Q: What surface of the target, 5-hydroxyisourate hydrolase from Actinomycetes, does this nanobody cover?

A: It covers a patch of beta strands, flanked by a helix and loops. The structures and all effects on binding are model predictions, untested in any assay.

Q: The target sequence is: MTDSLVDSPRLAAIAGPTTSLTTHILDLALGRPAVGVEIRLERHDPPDWSLVCTGVTGSDGRITTWSAPVGPGTYRLVADSGAYFEATSRPTFYPEITIQIRLESLPHYHVPILLSPYSYSTYLGS

The starting nanobody is: DVQLQASGGGSVQAGGSLRLSCVASQNIFEDYVVGWYRQVPGSQRERVALIYKDVIVVAGSVEGRFTISRDNAKNSIYLQMNNLKPEDSAVYYCRASDSREYWGQGTQVTVSS

This is the structural model for those sequences.
């Protein structure tokens, strides 16, 4: 017996290529998750960038799902670090942080961000 | 598209309260980042507060004085502003964002000493 969900019109409508994209922001100055950081996810549609969706890091500092499908392509995460630090009355060098990434054939990508008022780093996680 | 209409601004003496309302033309789901911004002439717009799902963030300058909330049945978000100060005087804008960014027209808040 074949899996009928694979053949259904509903499954076929969502069967296009997708990938999972997650991010996690750690506030290194406070040693805890950076809660409430607004992030715009944008896709490169040359010569421009199109907004895909907007999210905010939760109580664990994470965005684990986006409100729109994510597939292969060139994207950028645009994090409102300025508003984050202002919410705790801390100055920062970064009014925002832009991280361009390439999503390809992997089913999952994790993009951690280690954030301080005057320094940040990011890497491909797992 | 989402259309947003802000209201509730006005003039008040320092120490007073105002409640801003922003009505959306459609349901502002958990998938929308919704919030309030303010702008004084000659300055950039600054975030005052936002809600996303169960996350609420309030700017440090208004912490303890301003409260953001929403009523999904009325497609509305609110900003309760207590203990107002002259430096809170600005045009207040509501915003909603998902795959597009939508702004209300703004409502003036003026706080006199």

Numbering runs sequentially along each chain, with no antibody scheme. Each mutant is compared with the baseline, the best design so far. What about asparagine in place of the binder's Val55?

A: This CDR2 valine grazes the target's Gly36 and Val56 through Gly58. The substitution is predicted to be very damaging. No reliable pose emerges, perhaps because a polar amide suits this strand surface poorly.

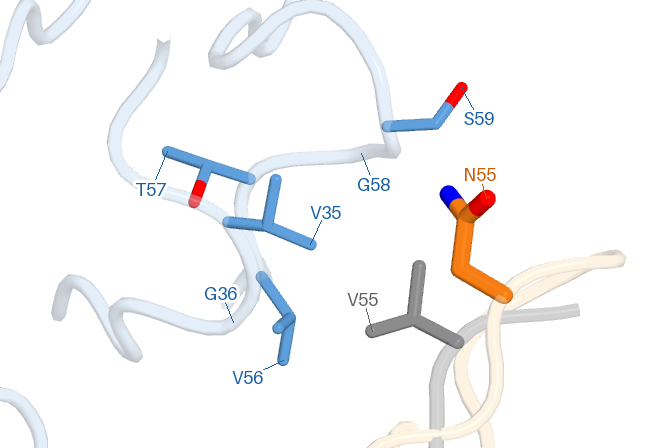
Asparagine in place of Val55 near target Gly36 and Val56, with the old side chain gray, the new orange and target residues blue. These views use one predicted model apiece and draw its polar contacts as dashes; the text goes by what most predictions agree on, which may be fewer bonds.

Q: And leucine in place of Val57, with histidine in place of Arg95?

A: Val57, in CDR2, rests on target Gly36, while Arg95, in CDR3, forms a salt bridge with target Glu38. The pair is predicted to be severely damaging. The binder's placement becomes uncertain, and this mutant cannot apportion the blame.

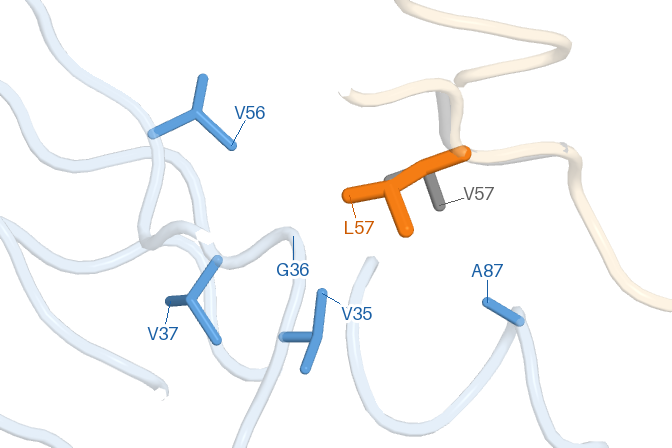
Leucine in place of Val57, laid onto the earlier pose, near target Gly36.

Q: What about tyrosine in place of Asp31 and histidine in place of Leu50?

A: Asp31, in CDR1, lies against target Ser67, and Leu50, in CDR2, against target Val56. Heavy damage is predicted, with no dependable pose. Histidine may spoil a hydrophobic contact, though the tyrosine could also be responsible.

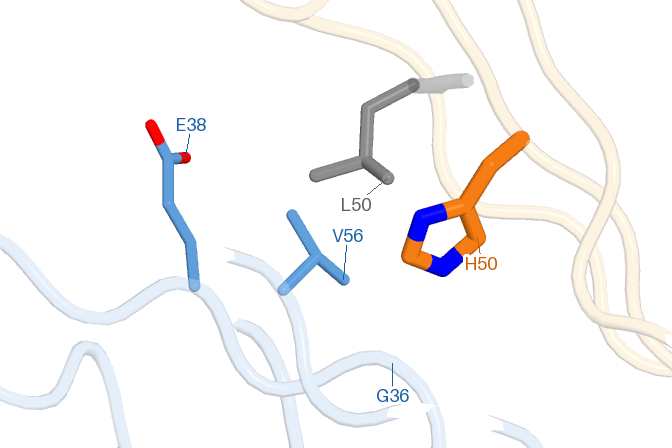
Histidine in place of Leu50, with target Gly36, Glu38 and Val56.

Q: Suppose the only substitution is histidine in place of Arg95?

A: Arginine's partner is target Glu38. Even alone, this is predicted to be very damaging, and the pose is unresolved. Shorter and mostly neutral, histidine probably cannot sustain the salt bridge.

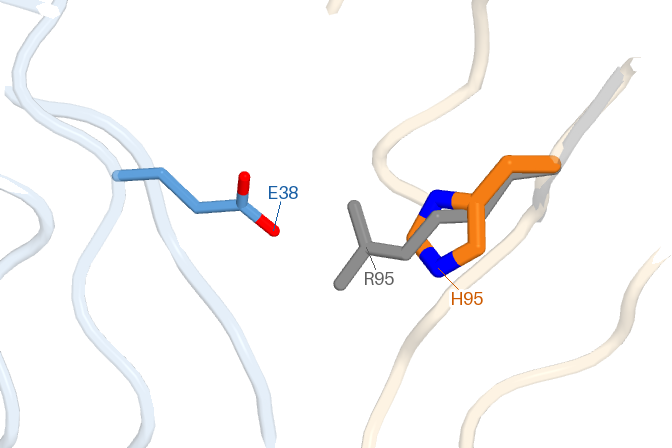
Histidine in place of Arg95, laid onto the earlier pose, with target Glu38.

Q: How about aspartate in place of Val57, isoleucine in place of Val58 and glutamate in place of Arg100?

A: Val57 covers target Gly36, while Val58 and Arg100 brush target Ala87 and Leu51, respectively. The trio is predicted to be highly damaging. No clear pose remains; added negative charge may suit a surface bearing Glu38 and Glu86 badly.

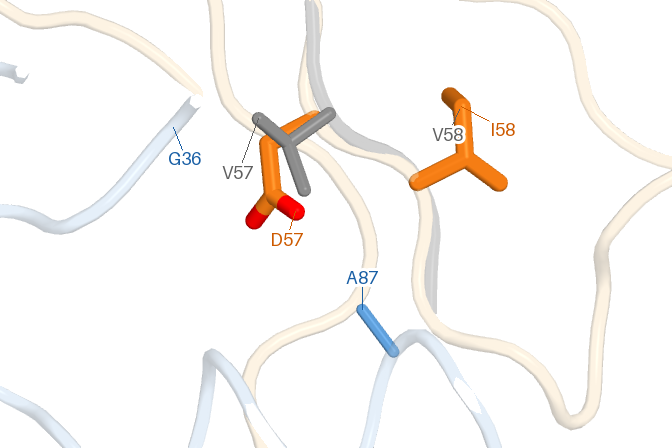
Aspartate in place of Val57 and isoleucine in place of Val58, laid onto the earlier pose, with target Gly36 and Ala87.

Q: And aspartate in place of Ser97, with leucine in place of Ser99?

A: Both are in CDR3: Ser97 hydrogen-bonds to target Thr54, and Ser99 skims target Leu51 through Cys53. The prediction is strongly damaging, without a trustworthy pose. Aspartate near target Glu38 is one possible cause.

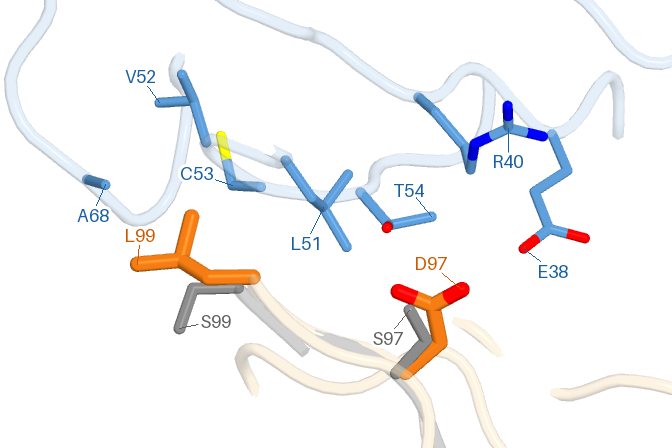
Aspartate in place of Ser97 and leucine in place of Ser99, laid onto the earlier pose, near target Glu38 and Thr54.

Q: What about lysine in place of Arg95 and tyrosine in place of Ser97?

A: The old residues bond with target Glu38 and Thr54, respectively. This mutant is predicted to be very damaging. It cannot be placed reliably: lysine may lack arginine's reach despite keeping the charge, or tyrosine may crowd the strand.

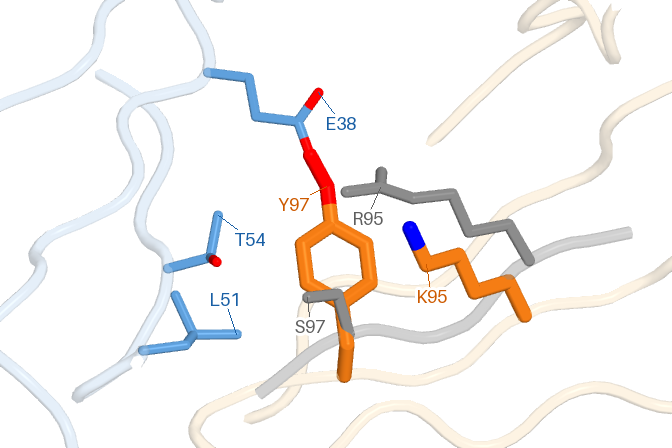
Lysine in place of Arg95 and tyrosine in place of Ser97, with target Glu38, Leu51 and Thr54.

Q: And threonine in place of Ser97, with asparagine in place of Ser99?

A: Ser97 has its hydrogen bond to target Thr54, and Ser99 only light contacts. The pair is predicted to be advantageous and becomes the baseline. Thr97 packs against Thr54, while Asn99 still skims target Leu51 through Cys53. Threonine's extra methyl may improve the fit, but neither substitution is isolated.

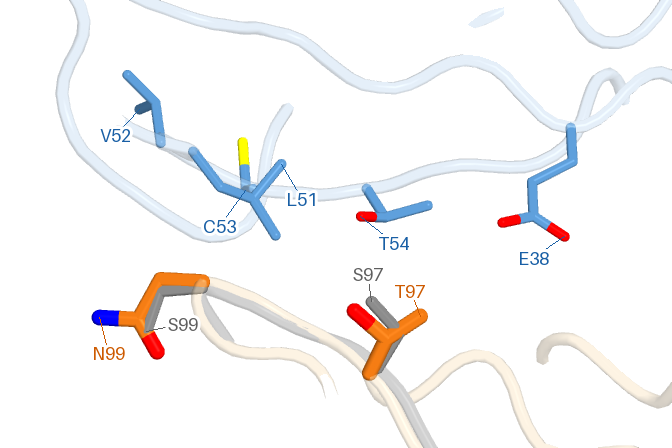
Threonine in place of Ser97 and asparagine in place of Ser99, along target Leu51 through Thr54.

Q: What does serine in place of Asp98 do?

A: This CDR3 aspartate hydrogen-bonds to target Thr54 through backbone atoms. Serine is predicted to be advantageous and is carried forward. It keeps that bonding and adds a hydrogen bond to target Ser67, suggesting that a small, neutral hydroxyl suits this spot.

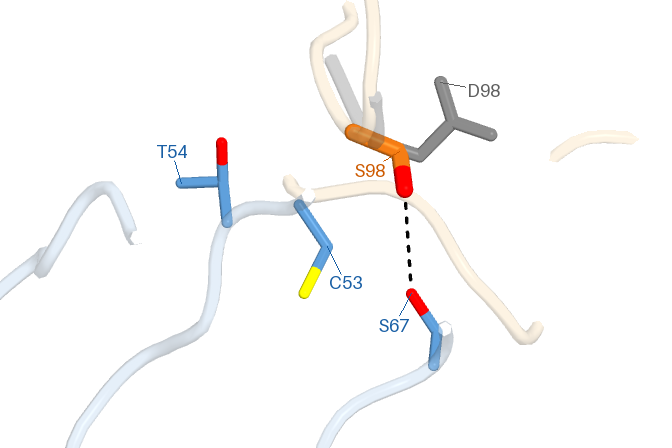
Serine in place of Asp98, with target Cys53, Thr54 and Ser67.

Q: Consider tyrosine in place of Leu50, phenylalanine in place of Tyr52 and alanine in place of Val55.

A: All three CDR2 residues touch target Val56, Val55 only lightly, and Tyr52 also covers target Gly55. The combination is predicted to be severely damaging. Yet Tyr50 gains a hydrogen bond to the target's Gly36 backbone, Phe52 keeps its packing, and Ala55 sheds only faint contacts. These changes do not readily explain the result.

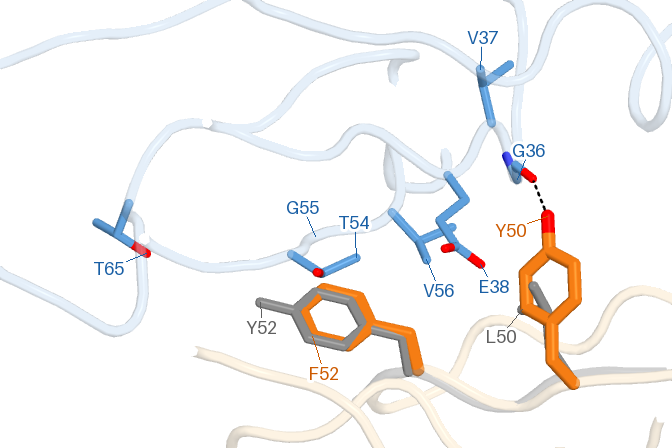
Tyrosine in place of Leu50 and phenylalanine in place of Tyr52, near target Gly36, Gly55 and Val56.

Q: What about alanine in place of Val34, leucine in place of Ala59 and threonine in place of Asn99?

A: Val34, in CDR1, has no steady target contact. Ala59, in CDR2, grazes Glu86 on the target's helix, and Asn99 skims the strand. Together the substitutions are predicted to be advantageous, and all enter the baseline.

Leu59 packs against Glu86, binder Gly60 gains a backbone hydrogen bond to it, and Thr99 also brushes target Ser67 and Ala68. A firmer hold on the helix may outweigh the costs: binder Glu46 nears the like-charged Glu86, and Asp31, Tyr52 and Ser98 lose some contact. No single substitution can be credited.

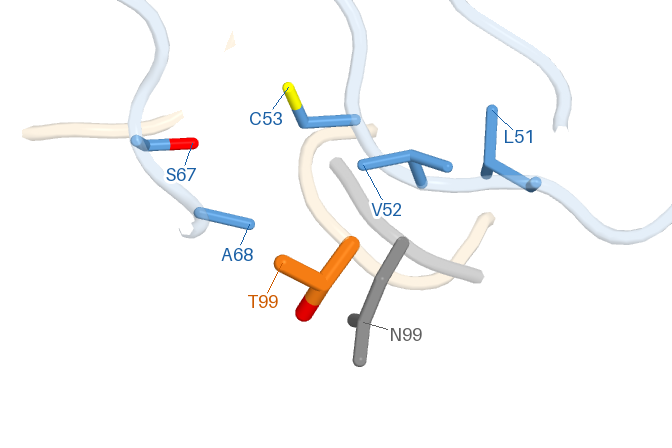
Threonine in place of Asn99, with target Leu51 through Cys53, Ser67 and Ala68.

Q: And proline in place of Val57?

A: The valine sits on target Gly36. Proline is predicted to be very damaging. It still covers Gly36, but the binder's Gly60 loses its bond to Glu86, and its framework Arg47 leaves target Ala83. Proline's constrained backbone may disturb the approach to the helix.

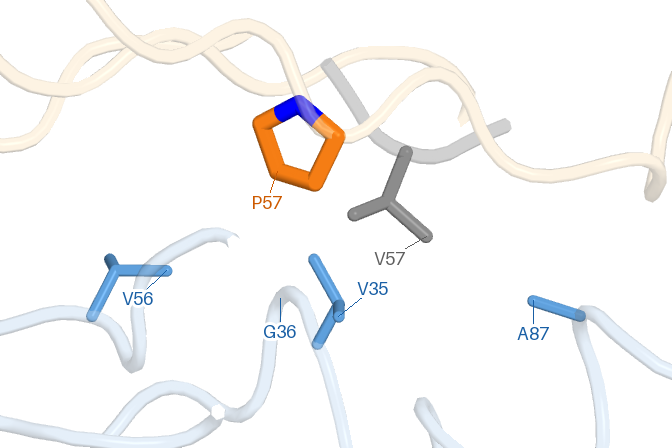
Proline in place of Val57, near target Gly36 and Ala87.

Q: How does isoleucine in place of Leu50 fare?

A: Leu50 packs against target Val56. The substitution is predicted to be tolerated, with essentially no change, so the baseline keeps leucine. Ile50 touches target Gly36, Glu38 and Val56 only lightly, while binder Arg47 gains a salt bridge to Glu38, perhaps compensating.

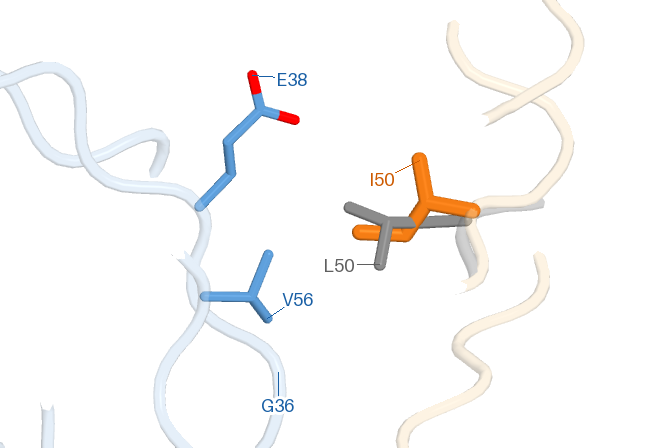
Isoleucine in place of Leu50, with target Gly36, Glu38 and Val56.

Q: What about glycine in place of Tyr52, isoleucine in place of Val57 and glycine in place of Thr99?

A: Tyr52 lies on target Val56, Val57 on Gly36, and Thr99 skims the strand and loop. The set is predicted to be highly damaging. Ile57 adds packing on target Val35, but Gly52 scarcely reaches Val56, and the binder's Arg47 and Gly60 lose their helix contacts. The glycines may also loosen the loops.

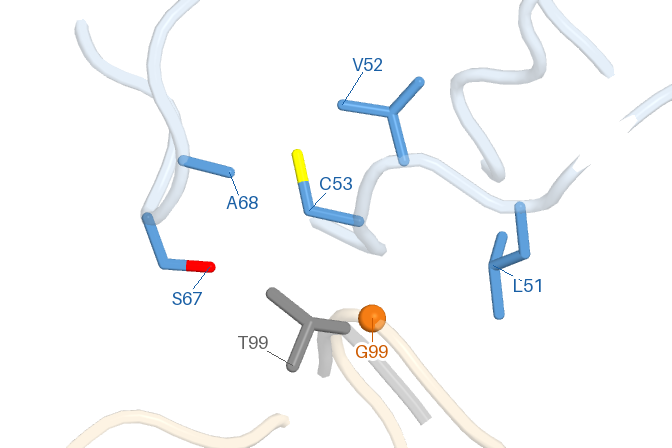
Glycine in place of Thr99, near target Leu51 through Cys53, Ser67 and Ala68.

Q: And aspartate in place of Leu50?

A: Leucine makes a hydrophobic contact with target Val56. Severe damage is predicted, and no credible pose survives. Aspartate would probably bury a charge beside Glu38, whereas the tolerated isoleucine stays nonpolar.

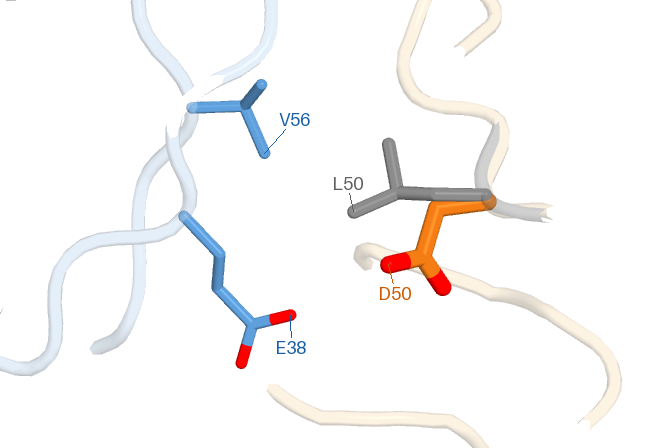
Aspartate in place of Leu50, laid onto the earlier pose, with target Glu38 and Val56.

Q: What of leucine in place of Val33 and tyrosine in place of Val58?

A: Val33, in CDR1, covers target Thr54 through Val56, and Val58 brushes target Ala87. The pair is predicted to be damaging. Leu33 packs on Glu38 and Val56 instead, Tyr58 remains peripheral, and binder Thr97 loses a hydrogen bond it makes to Thr54 in the baseline. Leucine may be too long to sit flat.

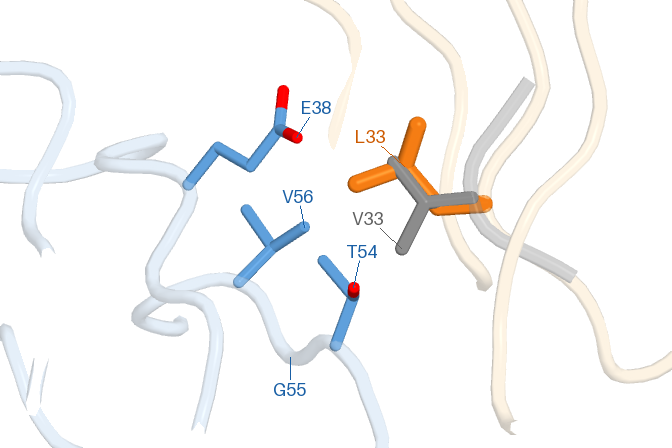
Leucine in place of Val33, with target Glu38 and Thr54 through Val56.

Q: And methionine in place of Val58, with phenylalanine in place of Ser98?

A: Val58 grazes target Ala87, while Ser98 bonds to target Thr54 and Ser67. This mutant is predicted to be strongly damaging. Phe98 packs on target Asp7, Pro9, Cys53 and Ser67, but the hydrogen bond to Ser67 goes, as do those from binder Gly60 and Thr97. The ring may gain surface at the expense of fit, though methionine could contribute.

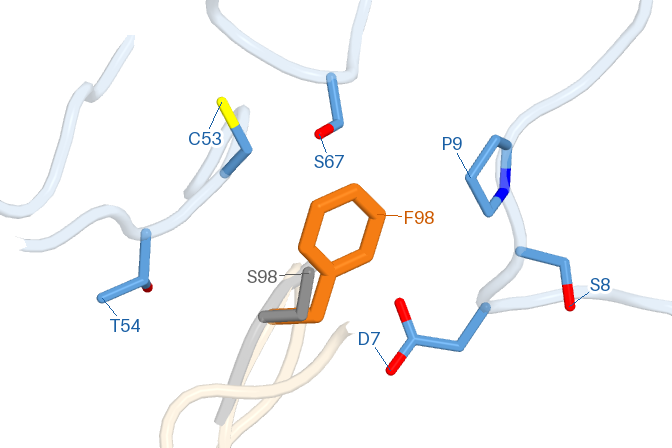
Phenylalanine in place of Ser98, near target Asp7, Pro9, Cys53 and Ser67.

Q: What about glycine in place of Tyr52, with serine in place of both Thr97 and Thr99?

A: Tyr52 covers target Val56, Thr97 packs and bonds with target Thr54, and Thr99 has light contacts. The prediction is damaging. The pose shifts, Gly52 and Ser97 only graze their partners, and binder Gly60 loses its bond to Glu86. The smaller side chains probably leave the interface underfilled.

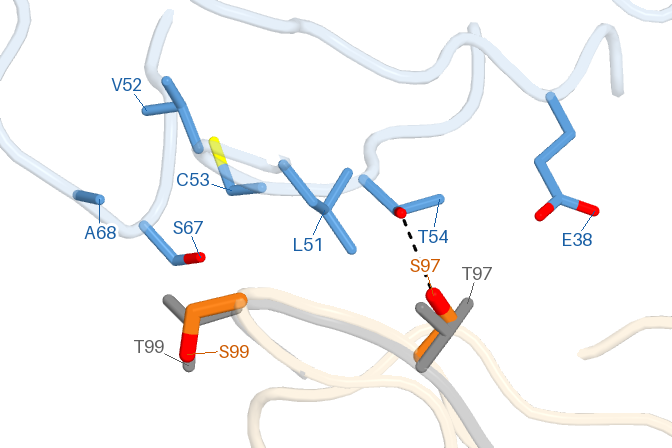
Serine in place of Thr97 and Thr99, near target Leu51 through Thr54.

Q: Which design comes out best overall?

A: The baseline carrying Ala34, Leu59, Thr97, Ser98 and Thr99 is predicted to be far better than the start, with a confidently modelled interface: DVQLQASGGGSVQAGGSLRLSCVASQNIFEDYVAGWYRQVPGSQRERVALIYKDVIVVLGSVEGRFTISRDNAKNSIYLQMNNLKPEDSAVYYCRATSTREYWGQGTQVTVSS

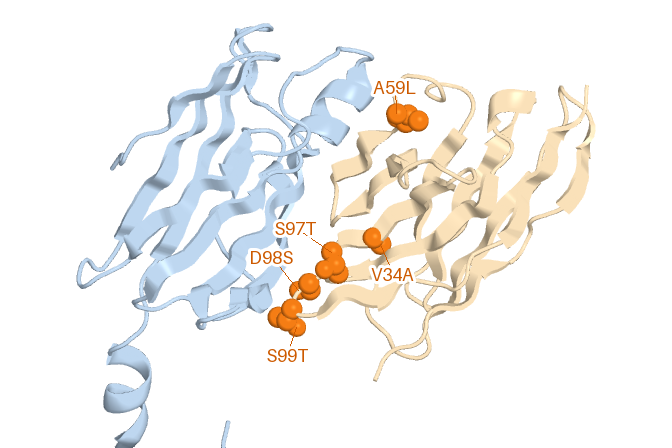
The final complex, target pale blue and binder pale orange, with side chains that differ from the start as orange spheres.

Q: So what does this target want from a binder?

A: The predictions favor arginine at binder position 95, opposite target Glu38, and small hydroxyl-bearing residues at 97 and 98, bonding to target Thr54 and Ser67. They favor leucine or isoleucine at 50, with Val33, Tyr52, Val55 and Val57 over the target's Gly36 and Val56. On the helix, the best design sets Arg47 against target Ala83, and Leu59 and the Gly60 backbone against target Glu86.

They disfavor aspartate at 50, asparagine at 55, proline at 57 and histidine at 95. Combined substitutions also suggest, less firmly, avoiding bulky rings at 97 and 98, glycine at 52 and extra negative charge facing the strands.